# Minibinder design review: a polymerase beta nucleotidyltransferase domain

The target was a bacterial polymerase beta nucleotidyltransferase domain-containing protein.

Target sequence: MGGIVDLDKQLLEKIVNLILSHKKPEKVVLFGSRAEGSSKKTSDIDIAVFAKDWTSRDFNIVKNCLEEEIATPLKFDVVNFYGLTKESLKTNILKKGRVIYEA

Starting binder sequence: SLAEVRRLRKRYPDRVKQFRKQTADALRNAGGDREAFLADLRLYLGMFIKFQKRYRKKLKAAIKRAKAEAQ

Modelled complex:
Amino acid sequence: MGGIVDLDKQLLEKIVNLILSHKKPEKVVLFGSRAEGSSKKTSDIDIAVFAKDWTSRDFNIVKNCLEEEIATPLKFDVVNFYGLTKESLKTNILKKGRVIYEA
Amino acid sequence: SLAEVRRLRKRYPDRVKQFRKQTADALRNAGGDREAFLADLRLYLGMFIKFQKRYRKKLKAAIKRAKAEAQ
């Protein structure tokens, strides 16, 4: 855990809390440049949600809630892990992602 | 900053696109049940209206900050 991660901790906790206030997933994983340490200040916040019992309605609500309730100009990219078809992306999430919540 | 203003202005068309996809999801999930469709549509529309109100406030504040930085 580095200093950049410490700065993002409060934001990550708010993200997790908002997701949990809607519906409990199995796991939430930060991925992409922010998980790999290559992010810029303007980089998106890439989140994979592991939840077999979530529908598109659940993901739509969570996407909207994150954009509305978190005070950031950054864009959220929220993906359904179990709906992904690209193996390279699944592998990246599993191997290079950072787990920010696990049930 | 001007970068902040540009990011916010780009966010509006992206959010419209998201709302349209959510409407399509609602129609698909309803499977011909009009009341189920309208219930989901009201939910997504309500969230979109909330976004519009907050967007106007955020954009106004960002423009004010950008003007202050240019001074």

All structures and effects here came from comparing computed models, and none was measured.

## The two binder helices and their target partners

The first candidate carried Met47Gln, in binder helix 2, where methionine rested against target Ile61 and Asn64. Its predicted effect was to weaken binding greatly, and the starting design remained the incumbent. The variant could not be placed reliably on the target, possibly because a polar amide replaced a nonpolar contact surface.

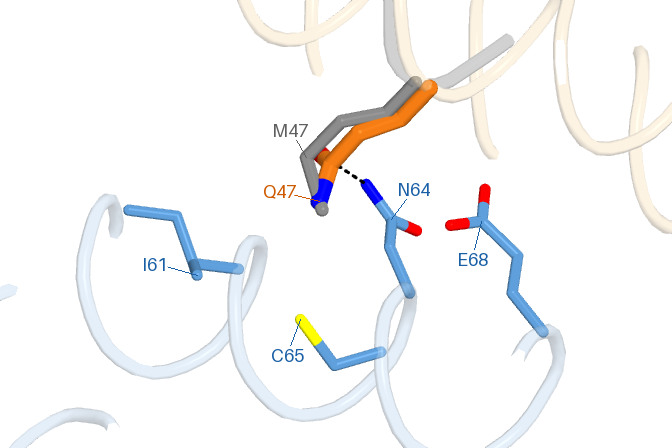
Met47Gln, with the old side chain in gray, the new in orange, and target Ile61, Asn64, Cys65 and Glu68 in blue. Only one of the repeated predictions is pictured each time, with dashes for its possible hydrogen bonds; the text counts only contacts that most of the models share.

Arg11Trp and Leu43Gln came together. In helix 1, Arg11 had hydrogen-bonded to the backbone of target Pro73, while Leu43 in helix 2 lay against target Ile61. In modelled binding, the variant was severely impaired. No dependable arrangement emerged, and either lost interaction could have been responsible.

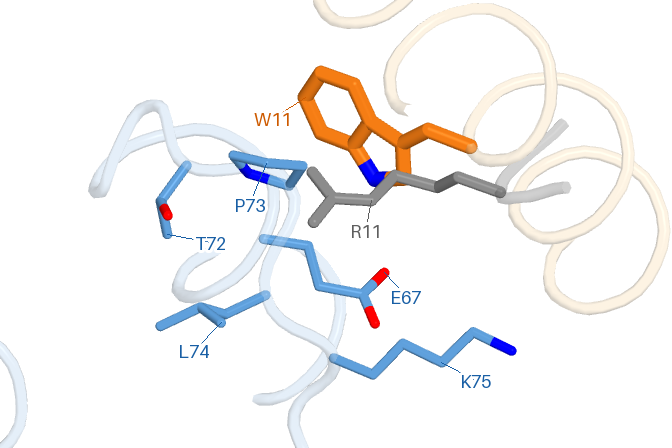
Arg11Trp near target Glu67, Pro73 and Lys75.

Tyr44Asn and Met47Asn replaced the tyrosine that touched and hydrogen-bonded to target Asn60, and the methionine over target Ile61 and Asn64. The pair was predicted to be highly detrimental to binding. Its placement was uncertain, perhaps because short amides could not fill the space left along helix 2.

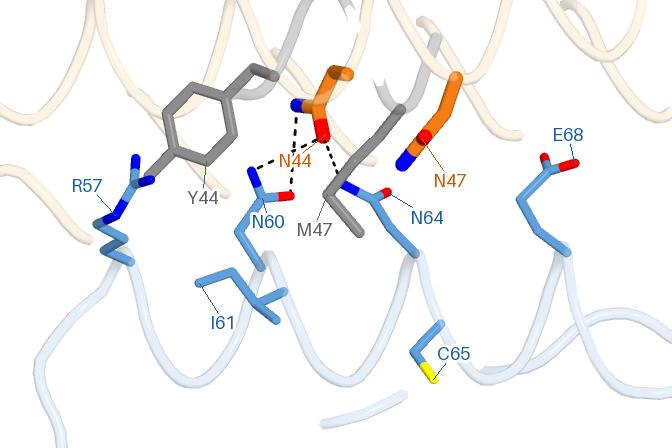
Tyr44Asn and Met47Asn facing target Asn60, Ile61 and Asn64.

Arg11Met altered the partner of the target's Pro73 backbone, and Phe51Tyr a helix 2 ring that grazed target Glu68. The computed binding outlook was negative. Met11 only brushed Pro73, Tyr51 made no lasting contact, and binder Arg15, Gln18 and Gln22 lost their hydrogen bonds to target Asn64, suggesting that helix 1 had shifted.

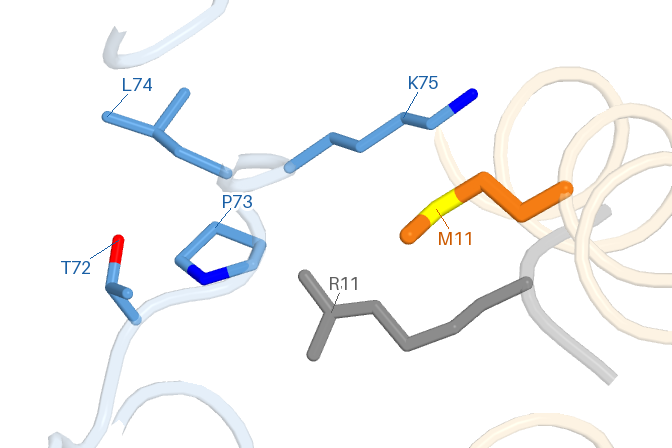
Arg11Met beside target Thr72, Pro73, Leu74 and Lys75.

Asp25Leu replaced a helix 1 hydrogen-bond partner of target Asn60, while Phe51Glu replaced the ring near target Glu68. Together they were expected to weaken binding sharply. With no trustworthy model of the complex, a lost hydrogen bond and repulsion between glutamates both remained possible causes.

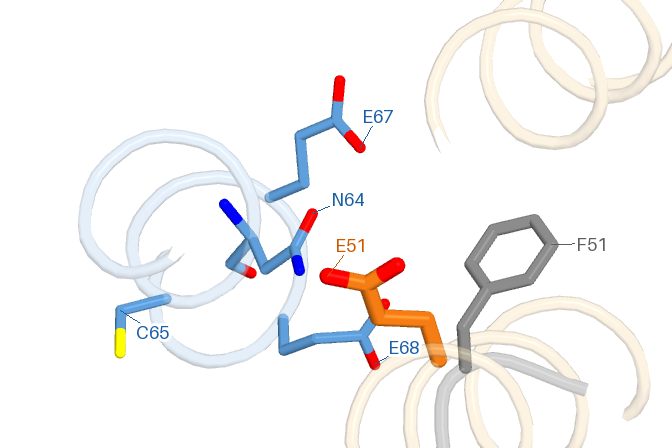
Phe51Glu, laid onto the earlier design's pose, near target Glu67 and Glu68.

The next candidate combined Leu27Lys, at a helix 1 site without regular target contact, and Leu43Glu, over target Ile61. Its predicted binding was impaired. Glu43 still touched Ile61 and gained a salt bridge to target Arg57, so the contacts did not explain the decline.

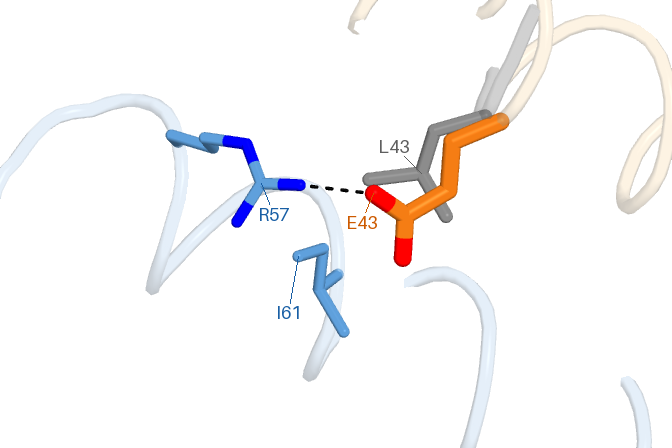
Leu43Glu with target Arg57 and Ile61.

## Helix 2 opposite target Glu68, Glu69 and Asn60

Arg54Thr shortened a residue that lay against target Glu68, hydrogen-bonded to its backbone and formed a salt bridge with target Glu69. It was modelled as about neutral for binding and was not carried forward. Thr54 hydrogen-bonded to Glu68, which may have made up for the lost salt bridge.

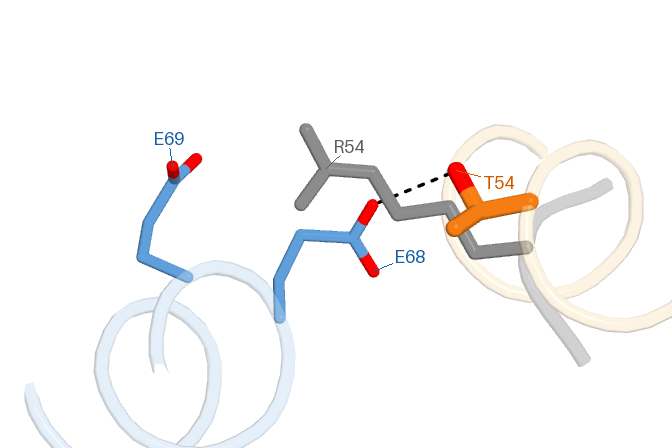
Arg54Thr beside target Glu68 and Glu69.

Tyr44Leu removed the ring and hydroxyl that engaged target Asn60. The predicted outlook for binding was negative. The binder's position became uncertain, suggesting that nonpolar bulk alone could not substitute for tyrosine's shape and hydrogen bond.

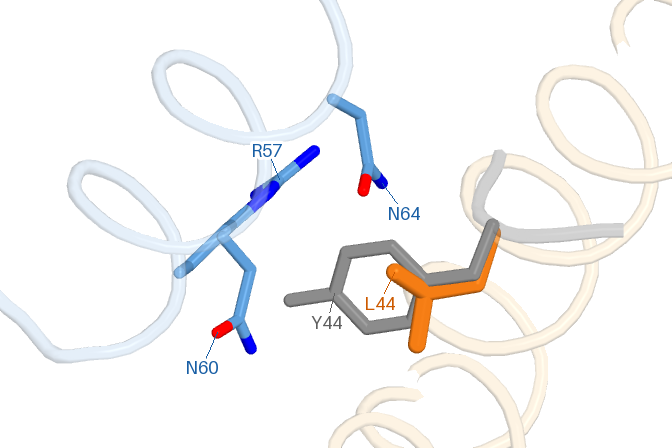
Tyr44Leu facing target Arg57, Asn60 and Asn64.

Arg54Ser changed the partner of target Glu68 and Glu69, alongside Lys58Leu at a helix 2 site with no persistent contact. Their computed effect was to weaken binding. No reliable complex resulted. Serine may have served less well than threonine, but its effect could not be separated from that of Leu58.

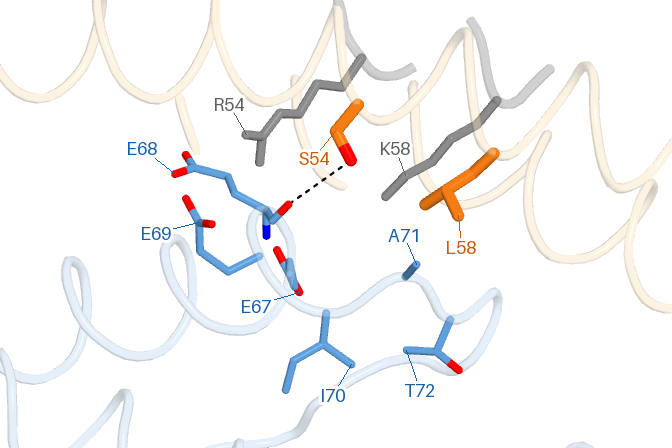
Arg54Ser and Lys58Leu along target Glu67 through Thr72.

Arg54Leu alone replaced the same arginine beside target Glu68 and Glu69. Binding was predicted to be impaired, and the placement was unresolved. Unlike threonine, leucine has no side-chain hydrogen-bond donor, which probably made it a poorer neighbour for this acidic patch.

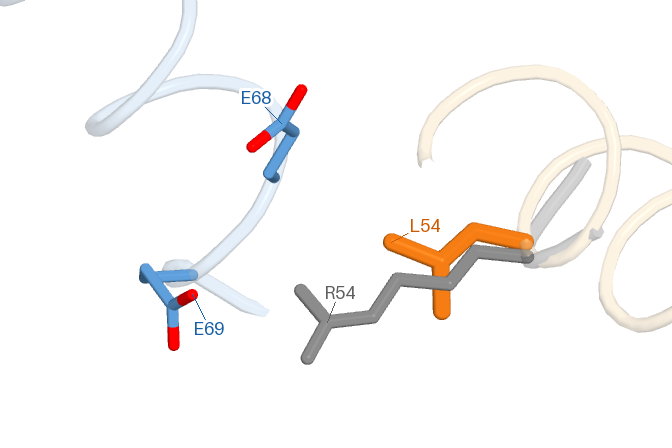
Arg54Leu next to target Glu68 and Glu69.

## The ends of the target helix and the adjoining loop

Asn29Asp and Lys50Arg changed a helix 1 residue hydrogen-bonded to target Ser56 and a helix 2 residue salt-bridged to target Glu69. The pair was predicted to be highly beneficial for binding, and this candidate became the incumbent. Arg50 paired with target Glu68 instead, Asp29 lightly touched target Ser56 and Arg57, and binder Asp14 lost its salt bridge to target Lys75. Arginine's broad charged group or a new acid near Arg57 could have helped, but neither mutation was tried alone.

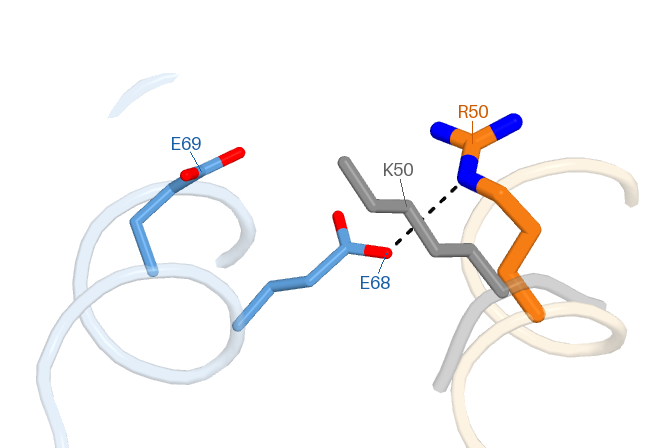
Lys50Arg with target Glu68 and Glu69.

Arg7Met and Gln22Ser both fell in helix 1, where Arg7 skimmed target Pro73, and Gln22 touched target Asn60 and hydrogen-bonded to target Asn64. The computed binding outlook was strongly negative. Met7 nestled against target Thr42, Pro73 and Leu74, Ser22 bonded to both asparagines, and binder Arg11 gained a salt bridge to target Glu67. However, binder Gln18 traded its hydrogen bonds to Asn64 and Glu67 for the backbone of target Lys63, and binder Tyr44 lost its bond to Asn60. That rearrangement may have outweighed the gains.

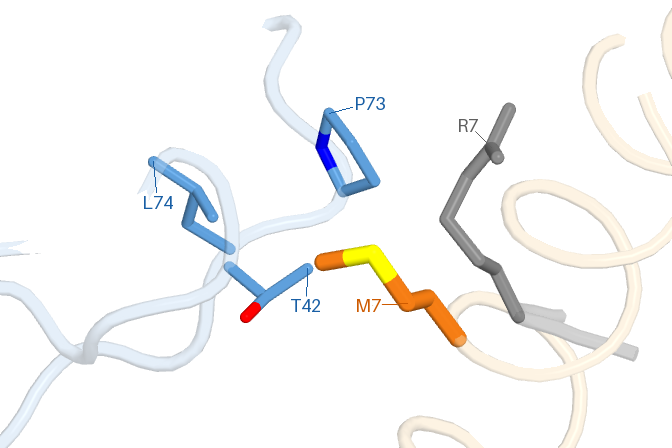
Arg7Met near target Thr42, Pro73 and Leu74.

## The target helix from Asn60 to Glu68

Met47Phe replaced a methionine that, in the incumbent, rested on target Asn64. Its predicted effect was to strengthen binding, and it joined Asp29 and Arg50 in a new incumbent. Phe47 covered target Asn64, Cys65 and Glu68, so the broad ring probably fitted the helix surface more fully.

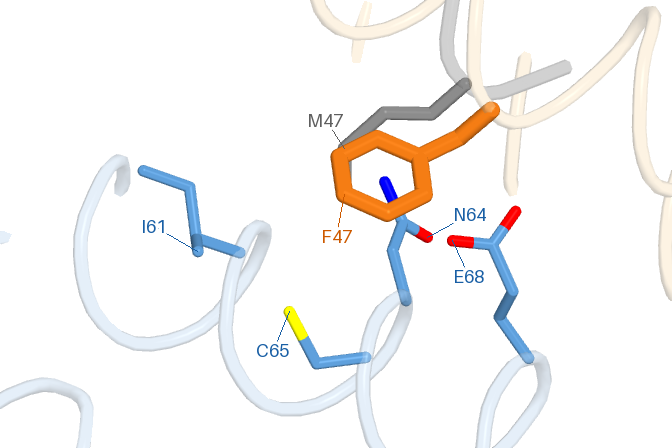
Met47Phe facing target Ile61, Asn64, Cys65 and Glu68.

Arg50Leu removed the side chain that leaned on target Glu68 and formed a salt bridge with it. Modelled binding was severely impaired. The variant found no convincing position, consistent with a need for positive charge opposite the target's glutamates.

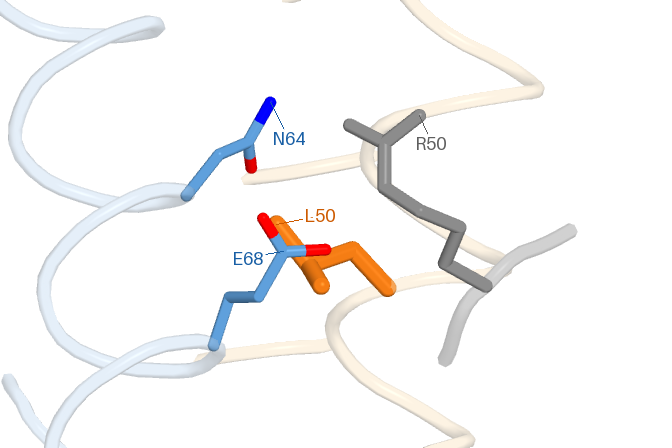
Arg50Leu, laid onto the earlier design's pose, with target Asn64 and Glu68.

Phe47Tyr added a hydroxyl to the ring covering target Asn64, Cys65 and Glu68. Relative to the incumbent, it was expected to be roughly neutral for binding, and Phe47 stayed. Tyrosine touched the same residues, suggesting that the ring supplied the useful contact.

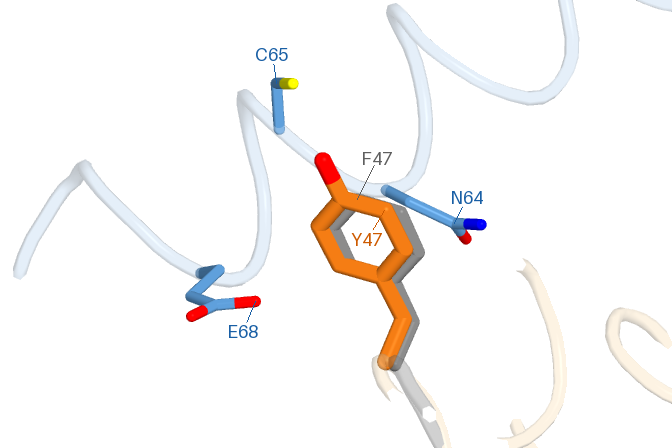
Phe47Tyr with target Asn64, Cys65 and Glu68.

Arg7Gln, at a site now lacking steady contact, accompanied Tyr44Glu, at the ring that touched and hydrogen-bonded to target Asn60. The predicted binding outlook was strongly negative. Gln7 merely grazed target Thr42, while Glu44 bonded to target Asn64 instead of Asn60. Losing the tyrosine was a plausible cause, given Tyr44Leu, although this pair did not isolate it.

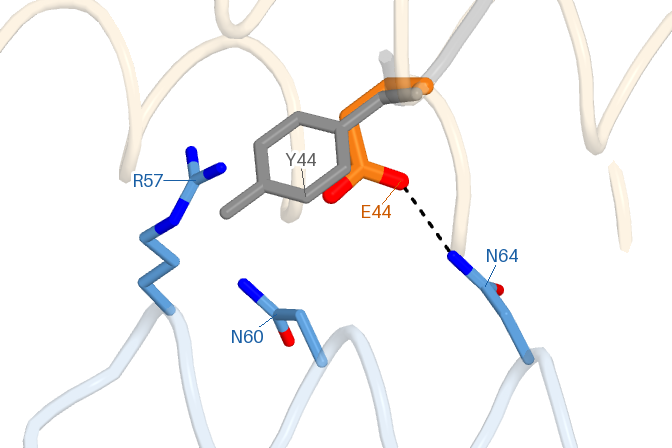
Tyr44Glu near target Arg57, Asn60 and Asn64.

Phe51Tyr returned on its own, with the phenylalanine now lying against target Glu67. It left computed binding about as it was and was not adopted. Tyr51 kept that contact, and its hydroxyl apparently added little.

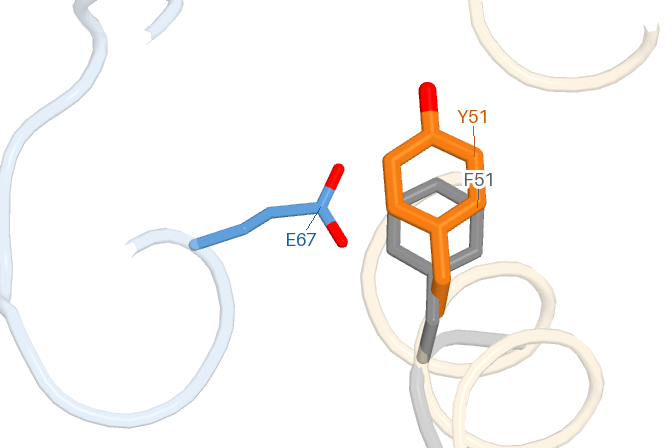
Phe51Tyr beside target Glu67.

Arg7Glu reversed a charge with no regular target partner, while Gln18Tyr replaced a helix 1 residue that touched target Lys63 and hydrogen-bonded to target Asn64. Predicted binding was greatly impaired. Glu7 brushed target Thr42, and Tyr18 touched Lys63 but bonded to target Asn60. Binder Arg11 gained contact with target Lys75, whereas binder Gln22 lost its bond to Asn64 and binder Phe47 left target Cys65. The bulkier residue at 18 may have unsettled both helices, though Glu7 could also have contributed.

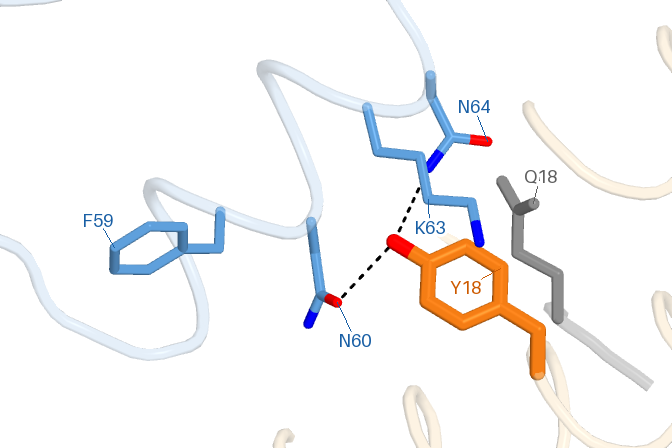
Gln18Tyr among target Phe59, Asn60, Lys63 and Asn64.

Phe47Gln and Arg50Lys replaced the ring spanning target Asn64, Cys65 and Glu68, and the arginine paired with Glu68. The combination was predicted to be highly detrimental to binding. Gln47 touched and hydrogen-bonded to Asn64 only, and Lys50 met Glu68 without a salt bridge. Binder Arg54 also exchanged its salt bridge to Glu68 for a backbone hydrogen bond. Reduced coverage and weaker charge pairing probably both mattered.

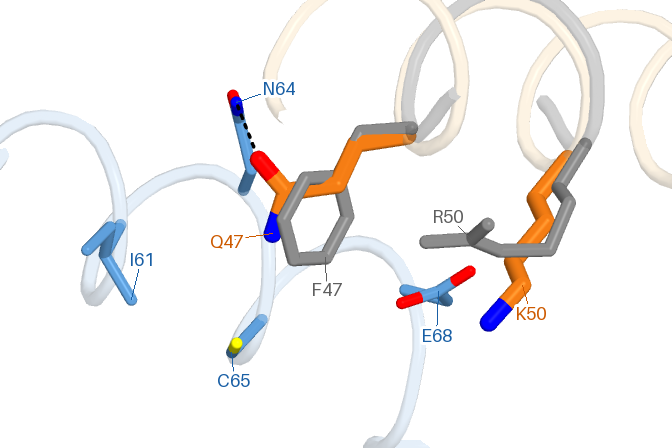
Phe47Gln and Arg50Lys facing target Asn64, Cys65 and Glu68.

## The whole interface

The best design overall carried Asn29Asp, Met47Phe and Lys50Arg. It was predicted to bind far better than the start, with a confidently modelled interface.

Final binder sequence: SLAEVRRLRKRYPDRVKQFRKQTADALRDAGGDREAFLADLRLYLGFFIRFQKRYRKKLKAAIKRAKAEAQ

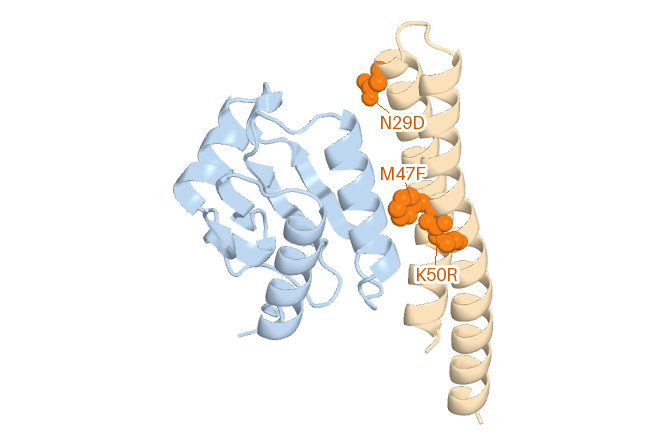
The final complex, with the target in pale blue, the binder in pale orange and the side chains that differ from the start as orange spheres.

The predictions favored a nonpolar and aromatic face on binder helix 2: Leu43 against target Ile61, Tyr44 on target Asn60, and phenylalanine or tyrosine at both 47 and 51, covering the target from Asn64 to Glu68. Opposite the target's glutamates, they favored arginine at binder position 50, which arrived together with Asp29, and arginine at 54, where threonine was also tolerated. Polar contacts completed the modelled interface. Binder Arg15, Gln18 and Gln22 hydrogen-bonded to target Asn64, and binder Arg11, Asp25, Arg28 and Asp40 engaged target Pro73, Asn60, Ser56 and Arg57, respectively.

Single mutations argued against glutamine at binder position 47 and leucine at 44, 50 or 54. Paired mutations gave less certain warnings against polar residues at 43, an acid at 51, and replacing Arg11, Gln18, Gln22 or Asp25. Overall, the predictions favored keeping the hydrogen bonds around target Asn60 and Asn64 intact over gaining new contacts at the edge of the site.